# Exploring a nanobody interface with a ketosteroid isomerase-related protein

The target is a ketosteroid isomerase-related protein from Actinomycetota.

Target sequence: MPAQTSVEKVRSYYTCVDKGDVPGLLALFAPDAVYHRPGYPPMNGRTELSRFYRGDRVIETGGHTLNSVTADDGGVAVQGTFAGVLKDGCEVSLRFADFFAFTDDGLFARRDTFFFSPMV

Starting nanobody, numbered sequentially: EVQLVESGGGLVQPGGSLTLSCAASGFTVSTYIMAWYRQAPGKKRELVAFILINGRTSYMDSVKGRFTISRDNAKNSVYLQMNSLRAEDTAVYYCAAYDVRTFRYSWGQGTLVTVSS

Co-folded model of the target and the binder:
């Protein structure tokens, strides 16, 4: 059974990332966590995650709205929308899903991001 | 079959420069995320630089400003220009190709770079 704290940690992630609180969001990840994000190679560990959030991430400002948060023994799944401005000035609005798996210590072991986009 | 062959490693003095090359076959480099990793003795393999399909690049902090990854689609090759080399850059350097469709890496055999007086 996923604990209530797992959902709270996932909500904290989005609060941190929307505020630009990179140290705060990194503390939610395990030292050896893996992030799979469309368009990037897998990011392994806090050093590569830090590189992404401090520089490679193309979002300048924005906010996540969490439409559905579902938890079970396998982790936490989020479906929501994002609206923001990219570093090149373009505005974006999209639907996303995130899947978070946890270590026994309650840190993110894995984050997988999916964007709602027609591919086929 | 996907294959990656690195070359250009060698012995160089601190402050010197080297260019590493990675020749790819079995795929087109512009359709993969291409990366350089390195592994020093007794340390884990670490991501040095990558170039995304859209051409955007990224570097680990310790090499930023000194190393440049580039892609030559006509030669189906990827390069790592290494300038201002330091002793801590000594490692085996690996070219890697990440397939965004299958989520799998292909790896080269590595080329040794030794930075020493």
């Amino acid at each position: 059974m996923p604990a209530q704290t797992s959902v709270e940690k996932v909500r904290s992630y989005y609060t941190c990332v929307d505020k630009g609180d990179v140290p705060g969001l990194l503390a939610l990840f395990a030292p050896d966590a893996v992030y799979h994000r469309p368009g990037y190679p897998p990011m392994n560990g806090r050093t590569e995650l830090s590189r992404f959030y401090r520089g490679d991430r193309v979002i300048e400002t924005g906010g996540h709205t969490l439409n559905s948060v579902t938890a079970d023994d396998g982790g936490v799944a989020v479906q929501g929308t994002f609206a923001g401005v990219l570093k090149d000035g373009c505005e974006v609005s999209l639907r996303f899903a995130d899947f978070f798996a946890f270590t026994d210590d309650g840190l993110f072991a894995r984050r997988d991001t999916f964007f709602f986009s027609p591919m086929v | 079959e996907v294959q990656l062959v690195e070359s250009g490693g060698g012995l160089v003095q601190p402050g010197g420069s080297l260019t590493l090359s990675c020749a790819a076959s079995g795929f087109t480099v512009s359709t993969y995320i291409m990366a350089w990793y390195r592994q020093a003795p007794g340390k884990k393999r670490e991501l040095v630089a990558f170039i995304l399909i859209n051409g955007r690049t990224s570097y680990m902090d310790s090499v930023k400003g000194r190393f440049t990854i580039s892609r030559d689609n006509a030669k189906n090759s990827v390069y790592l220009q290494m300038n201002s080399l330091r002793a801590e850059d000594t490692a085996v350097y690996y070219c890697a190709a990440y397939d965004v469709r299958t989520f799998r890496y292909s790896w080269g055999q590595g080329t040794l770079v030794t930075v020493s007086s």

All structures and outcomes here are inferred from computational predictions rather than measured.

## 1. Mutant Y98F

How does Y98F in the binder's CDR3 affect the bound state?

Prediction: It is destabilised.

Binder Tyr98 rests against target Pro41 and Pro42. Phenylalanine lacks only the hydroxyl, yet the binder adopts a different pose, with Phe98 against target Pro38 and Gly39. The hydroxyl may help position this design, and Tyr98 stays.

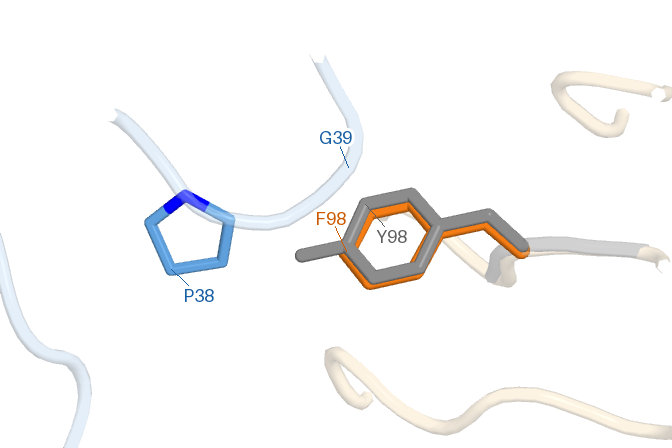
Y98F near target Pro38 and Gly39, with the old binder laid onto the new pose (old side chain gray, new orange, target blue). Dashes in these pictures mark polar contacts in a single prediction; only those that persist from model to model count as bonds in the text.

## 2. Mutant R56W, S58E

Do R56W and S58E in CDR2 make a stronger binder?

Prediction: No, a far weaker one.

Binder Arg56 touches target Val58 and hydrogen-bonds to the backbone of target Asp56, a residue that also bonds with binder Ser58. The mutant cannot be placed reliably. Glutamate may repel that aspartate, although tryptophan's bulk could also matter.

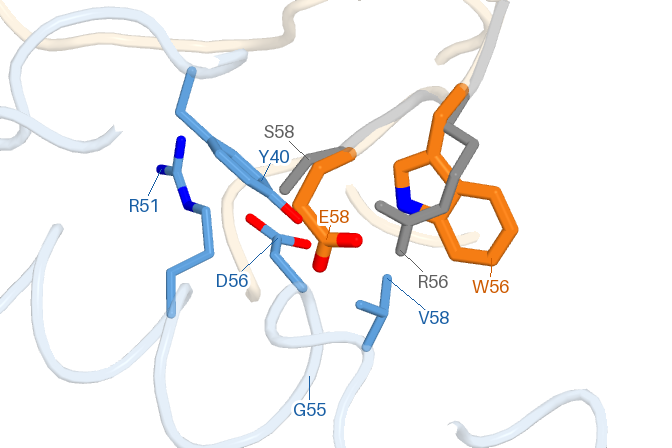
R56W and S58E overlaid on the earlier pose, near target Asp56 and Val58.

## 3. Mutant I33Y, L52Y

With I33Y in CDR1 and L52Y in CDR2, does the nanobody bind more tightly?

Prediction: No, binding is far weaker.

Binder Ile33 and Leu52 both meet target Tyr40, and Ile33 also reaches target Pro41. No dependable pose emerges, perhaps because two tyrosines crowd a surface suited to smaller aliphatic groups.

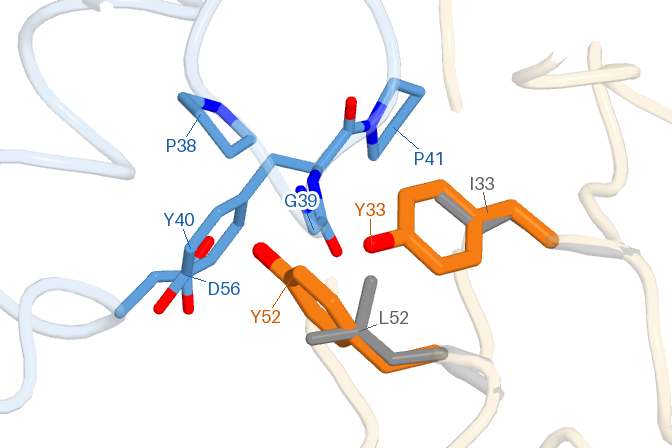
I33Y and L52Y overlaid on the earlier pose, near target Tyr40 and Pro41.

## 4. Mutant L52N, R56T

What would you anticipate for binding from L52N and R56T in CDR2?

Prediction: A steep decline.

The binder's placement becomes uncertain. Polar asparagine is probably a poor substitute for leucine against target Tyr40, while threonine may be too short to reach target Asp56 and Val58.

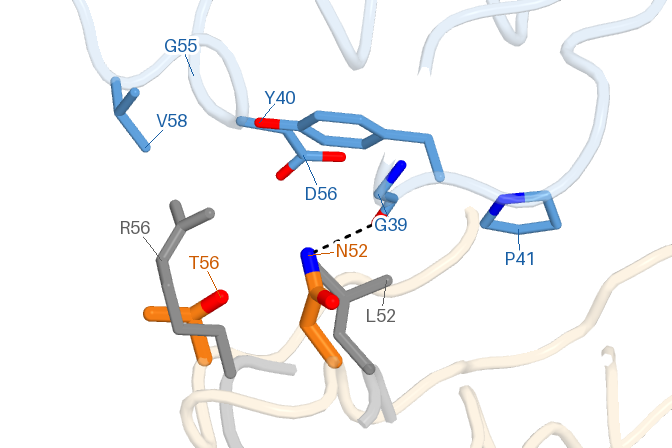
L52N and R56T near target Tyr40, Asp56 and Val58.

## 5. Mutant L52F, Y98V

Do L52F in CDR2 and Y98V in CDR3 raise binding?

Prediction: They don't; they lower it sharply.

The pair adds bulk beside target Tyr40 and removes the ring covering target Pro41 and Pro42. Either could explain why no convincing pose remains. The starting sequence is still the best design so far.

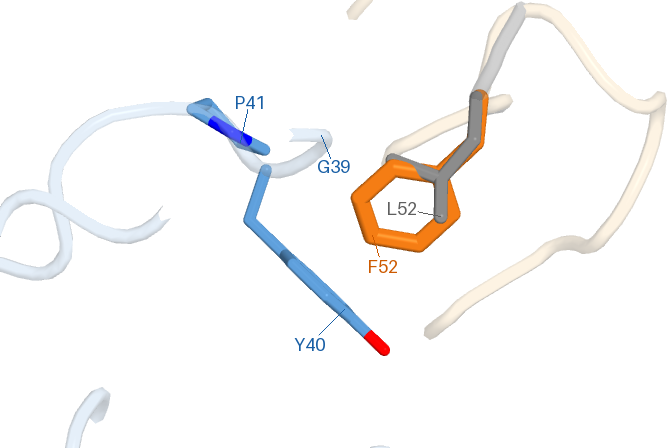
L52F overlaid on the earlier pose, near target Gly39, Tyr40 and Pro41.

## 6. Mutant V100D

Would V100D in CDR3 raise or lower binding?

Prediction: Raise it, most likely.

Binder Val100 has no consistent partner, whereas Asp100 touches target Pro38 and hydrogen-bonds to the backbone of target Gly39. A carboxylate suits an exposed backbone NH and may anchor the loop. Binder Ile33, Tyr98 and Phe103 also gain contacts with target Gly39, Tyr40 and His36, respectively. V100D is carried forward.

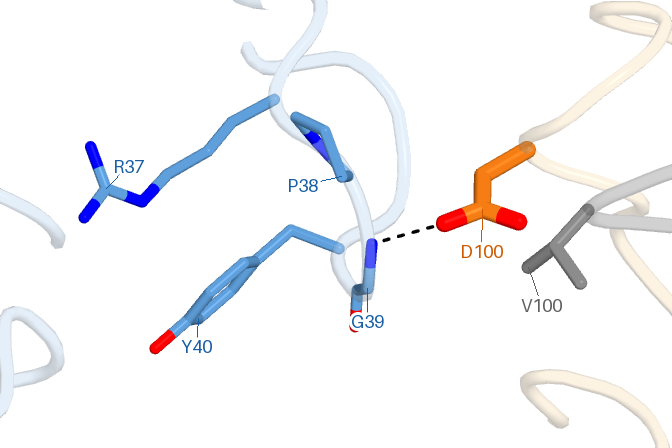
V100D beside target Pro38 and Gly39.

## 7. Mutant Y105L

How would you characterise the impact of Y105L in CDR3 on the bound state?

Prediction: It is about as stable as before.

Leucine takes over tyrosine's contact with target Pro42, suggesting that a ring is unnecessary here. Elsewhere, binder Leu47 gains contacts with target Glu48 and Arg51, while binder Arg56 leaves target Val58. Tyr105 stays.

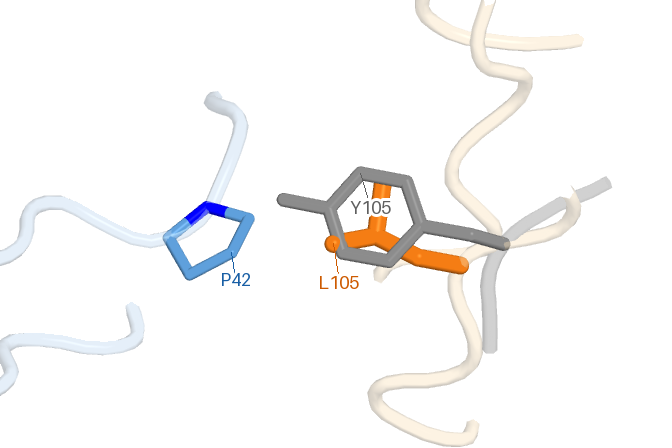
Y105L beside target Pro42.

## 8. Mutant F50Y

Is the CDR2 mutant F50Y a stronger binder?

Prediction: No, it binds about as well.

Binder Phe50 lies against target Tyr40 and Pro41. Tyrosine keeps the proline contact but trades the other for a hydrogen bond to target Asp56. Gain and loss may cancel, and Phe50 stays.

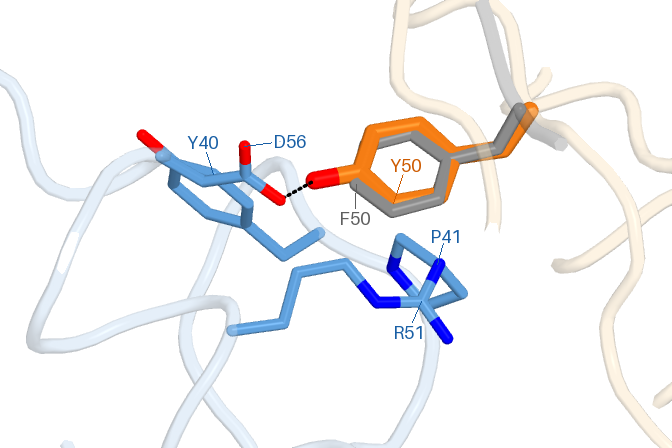
F50Y near target Tyr40, Pro41 and Asp56.

## 9. Mutant F50W, Y98W

Does a mutant with F50W and Y98W bind more tightly than the best design so far?

Prediction: No, binding is weaker.

Binder Trp50 keeps phenylalanine's contacts and adds target Met43. However, binder Trp98 loses target Tyr40, and binder Asp100 loses target Pro38. The larger rings may nudge CDR3 out of place, and neither is kept.

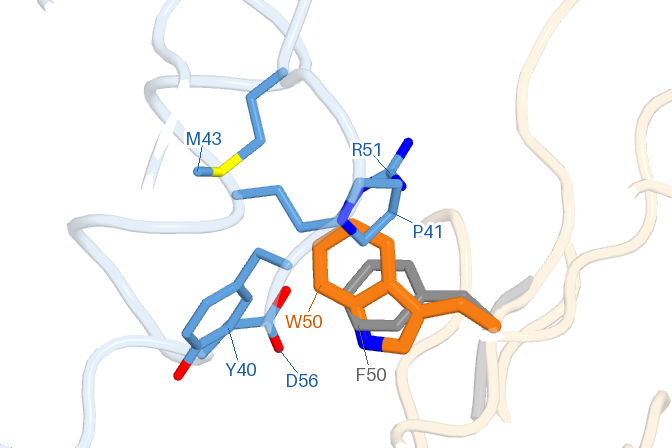
F50W near target Tyr40, Pro41 and Met43.

## 10. Mutant T57I, F103R

If you tried T57I in CDR2 with F103R in CDR3, what would happen to binding?

Prediction: An improvement.

Binder position 57 has no lasting target contact before or after. Binder Arg103 keeps phenylalanine's contact with target His36 and adds a salt bridge to target Asp112. That charge pairing is a plausible contributor, but neither replacement is tested alone. Both are carried forward.

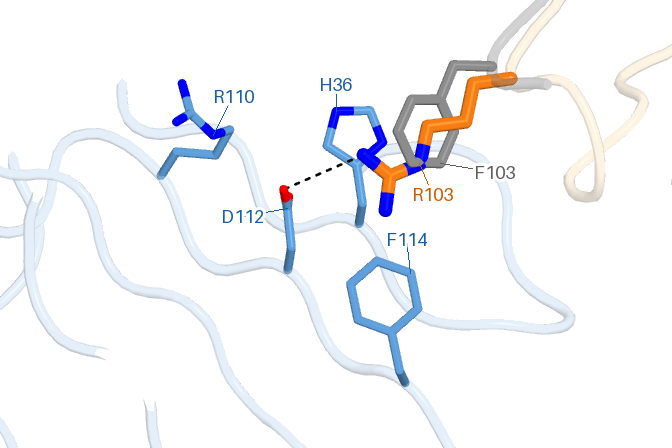
F103R near target His36 and Asp112.

## 11. Mutant R101P

Does R101P in CDR3 raise binding?

Prediction: It doesn't; binding is flat.

Neither residue consistently touches the target in this design, which may be why rigid proline is tolerated. Target Tyr40 gains a hydrogen bond with binder Arg56 but loses contact with binder Tyr98. Arg101 stays.

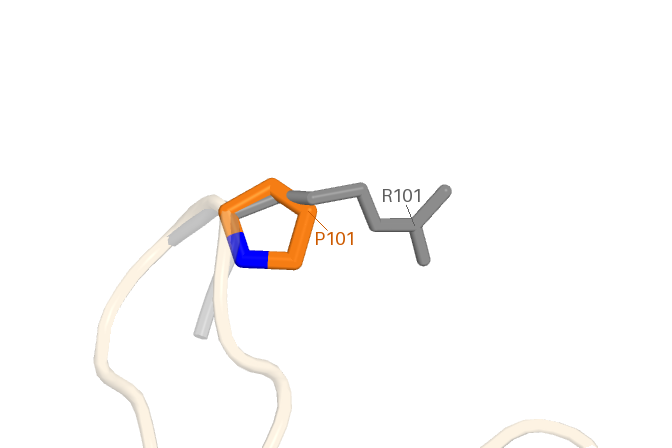
R101P, with no target residue close enough to draw.

## 12. Mutant Y98F, Y105E

Would Y98F and Y105E together in CDR3 raise or lower binding?

Prediction: Raise it, most likely.

Binder Phe98 leaves target Tyr40 but holds Pro41 and Pro42, while binder Glu105 only grazes Pro42. Binder framework residue Leu47 gains backbone hydrogen bonds to target Glu48 and Arg51, and binder Lys64 no longer sits near that like-charged arginine, though a salt bridge elsewhere is lost.

Y98F alone fares worse in mutant 1, so its effect may depend on Glu105 or the replacements adopted since. Y98F and Y105E are both carried forward.

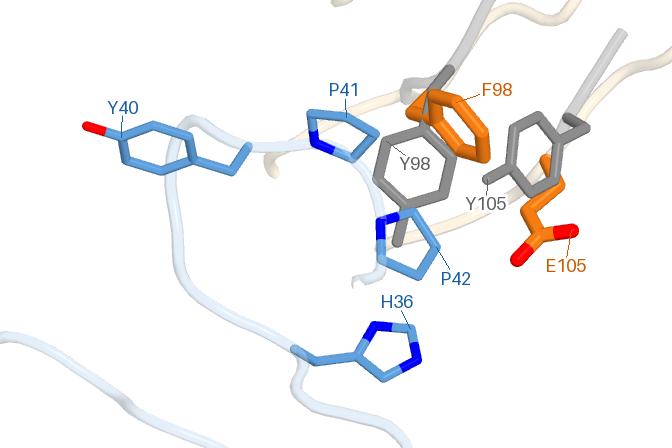
Y98F and Y105E near target Pro41 and Pro42.

## 13. Mutant S58A, R101Y

How do S58A in CDR2 and R101Y in CDR3 affect the bound state?

Prediction: It is strongly destabilised.

Binder Ser58 hydrogen-bonds to target Arg51 and Asp56, whereas alanine merely brushes the aspartate. Binder Arg101 now touches target Met119, as does its tyrosine replacement. The missing serine hydroxyl is a plausible cause, though the pair does not isolate it.

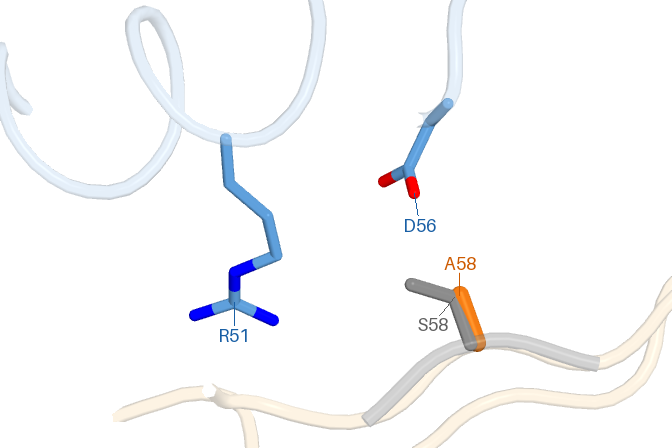
S58A near target Arg51 and Asp56.

## 14. Mutant S58E, F98Y

Do S58E and F98Y make a stronger binder?

Prediction: No, a much weaker one.

Binder Glu58 trades serine's hydrogen bonds for a salt bridge to target Arg51, but brings negative charge close to target Asp56. Binder Leu47 also loses its hold on that arginine, while binder Tyr98 keeps both proline contacts. Repulsion may outweigh the salt bridge, consistent with mutant 2, although both mutants carry a second replacement.

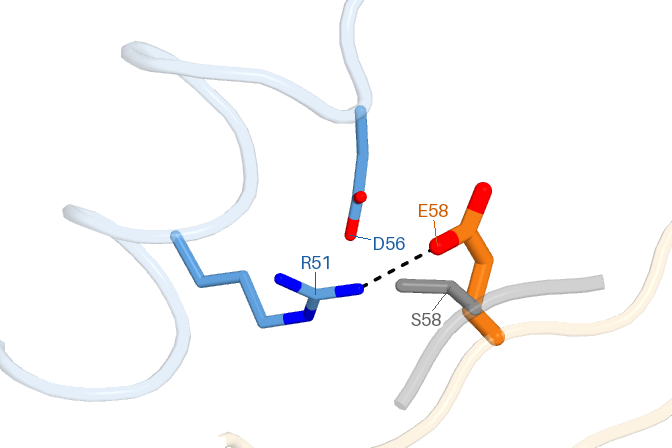
S58E near target Arg51 and Asp56.

## 15. Mutant R103S

Does the CDR3 mutant R103S bind more tightly than the best design so far?

Prediction: No, binding is weaker.

Binder Arg103 now hydrogen-bonds to target His36 and the backbone of target Arg37 and Tyr40. Serine makes no stable contact, suggesting that arginine's reach and hydrogen-bond donors matter here. Arg103 stays.

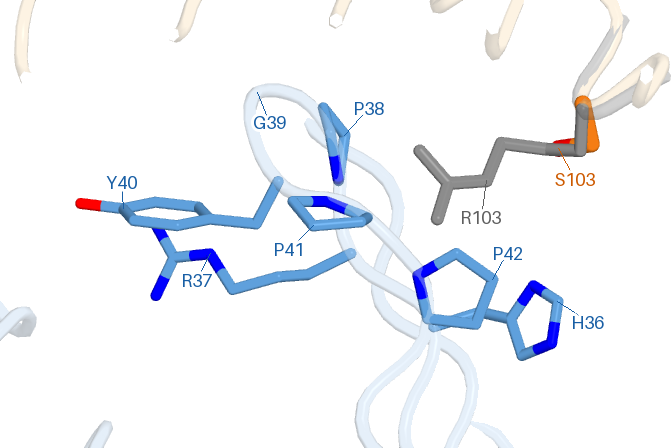
R103S near target His36, Arg37 and Tyr40.

## 16. Mutant D100H, R101F

What outcome for binding would you anticipate from D100H and R101F in CDR3?

Prediction: A large decline.

Binder His100 keeps the contacts with target Pro38 and Gly39, and binder Phe101 still meets target Met119, so the local contacts do not explain the result. Losses elsewhere may contribute: binder Phe50, Arg56 and Arg103 lose interactions with target Asp56, Tyr40 and Arg37, respectively.

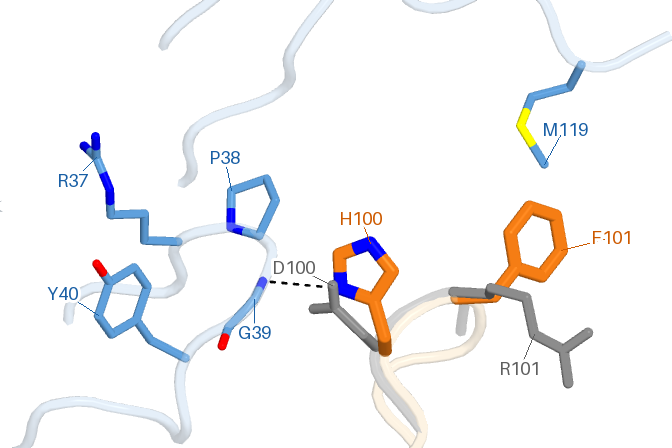
D100H and R101F near target Pro38, Gly39 and Met119.

## 17. Mutant D100I, R103W

Do D100I and R103W in CDR3 raise binding?

Prediction: They don't; they lower it greatly.

Binder Ile100 loses target Pro38 and Gly39, while binder Trp103 leans on target His36 without arginine's hydrogen bonds. Hydrophobic side chains appear to be poor partners for this stretch of exposed backbone. Neither is kept.

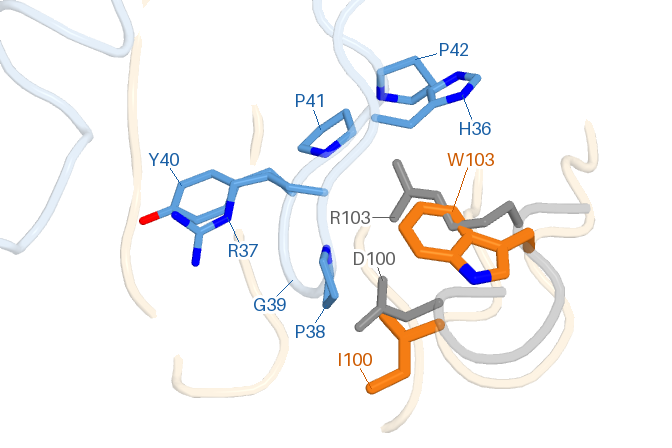
D100I and R103W near target His36, Pro38 and Gly39.

## What this target wants from a binder

The best design overall is mutant 12, carrying T57I, Y98F, V100D, F103R and Y105E. It has a confidently modelled interface and is predicted to bind far better than the start.

Final sequence: EVQLVESGGGLVQPGGSLTLSCAASGFTVSTYIMAWYRQAPGKKRELVAFILINGRISYMDSVKGRFTISRDNAKNSVYLQMNSLRAEDTAVYYCAAFDDRTRRESWGQGTLVTVSS

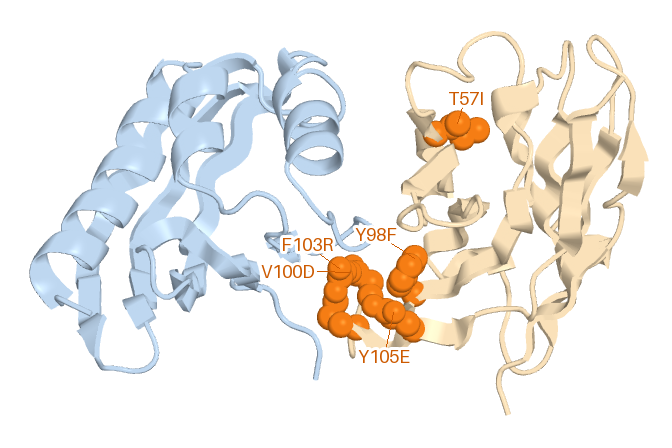
The final complex, with the target pale blue, the binder pale orange and side chains that differ from the start as orange spheres.

The predictions favor a hydrophobic cradle around the target's Tyr40, Pro41 and Pro42 loop, with aliphatic side chains at binder positions 33 and 52 and single aromatic rings at 50 and 98.

They also favor polar anchors around it. Binder Asp100 and the long Arg103 hydrogen-bond to that loop's backbone. Binder Arg56 and the small Ser58 bond with target Asp56, while Ser58 and the backbone of binder Leu47 engage the target helix at Arg51. Binder position 105 appears more permissive.

The predictions disfavor enlarging several cradle residues together, placing negative charge beside target Asp56, and shortening the anchors or making them hydrophobic. Most of these cautions come from paired replacements, so they apply more firmly to combinations than to single residues.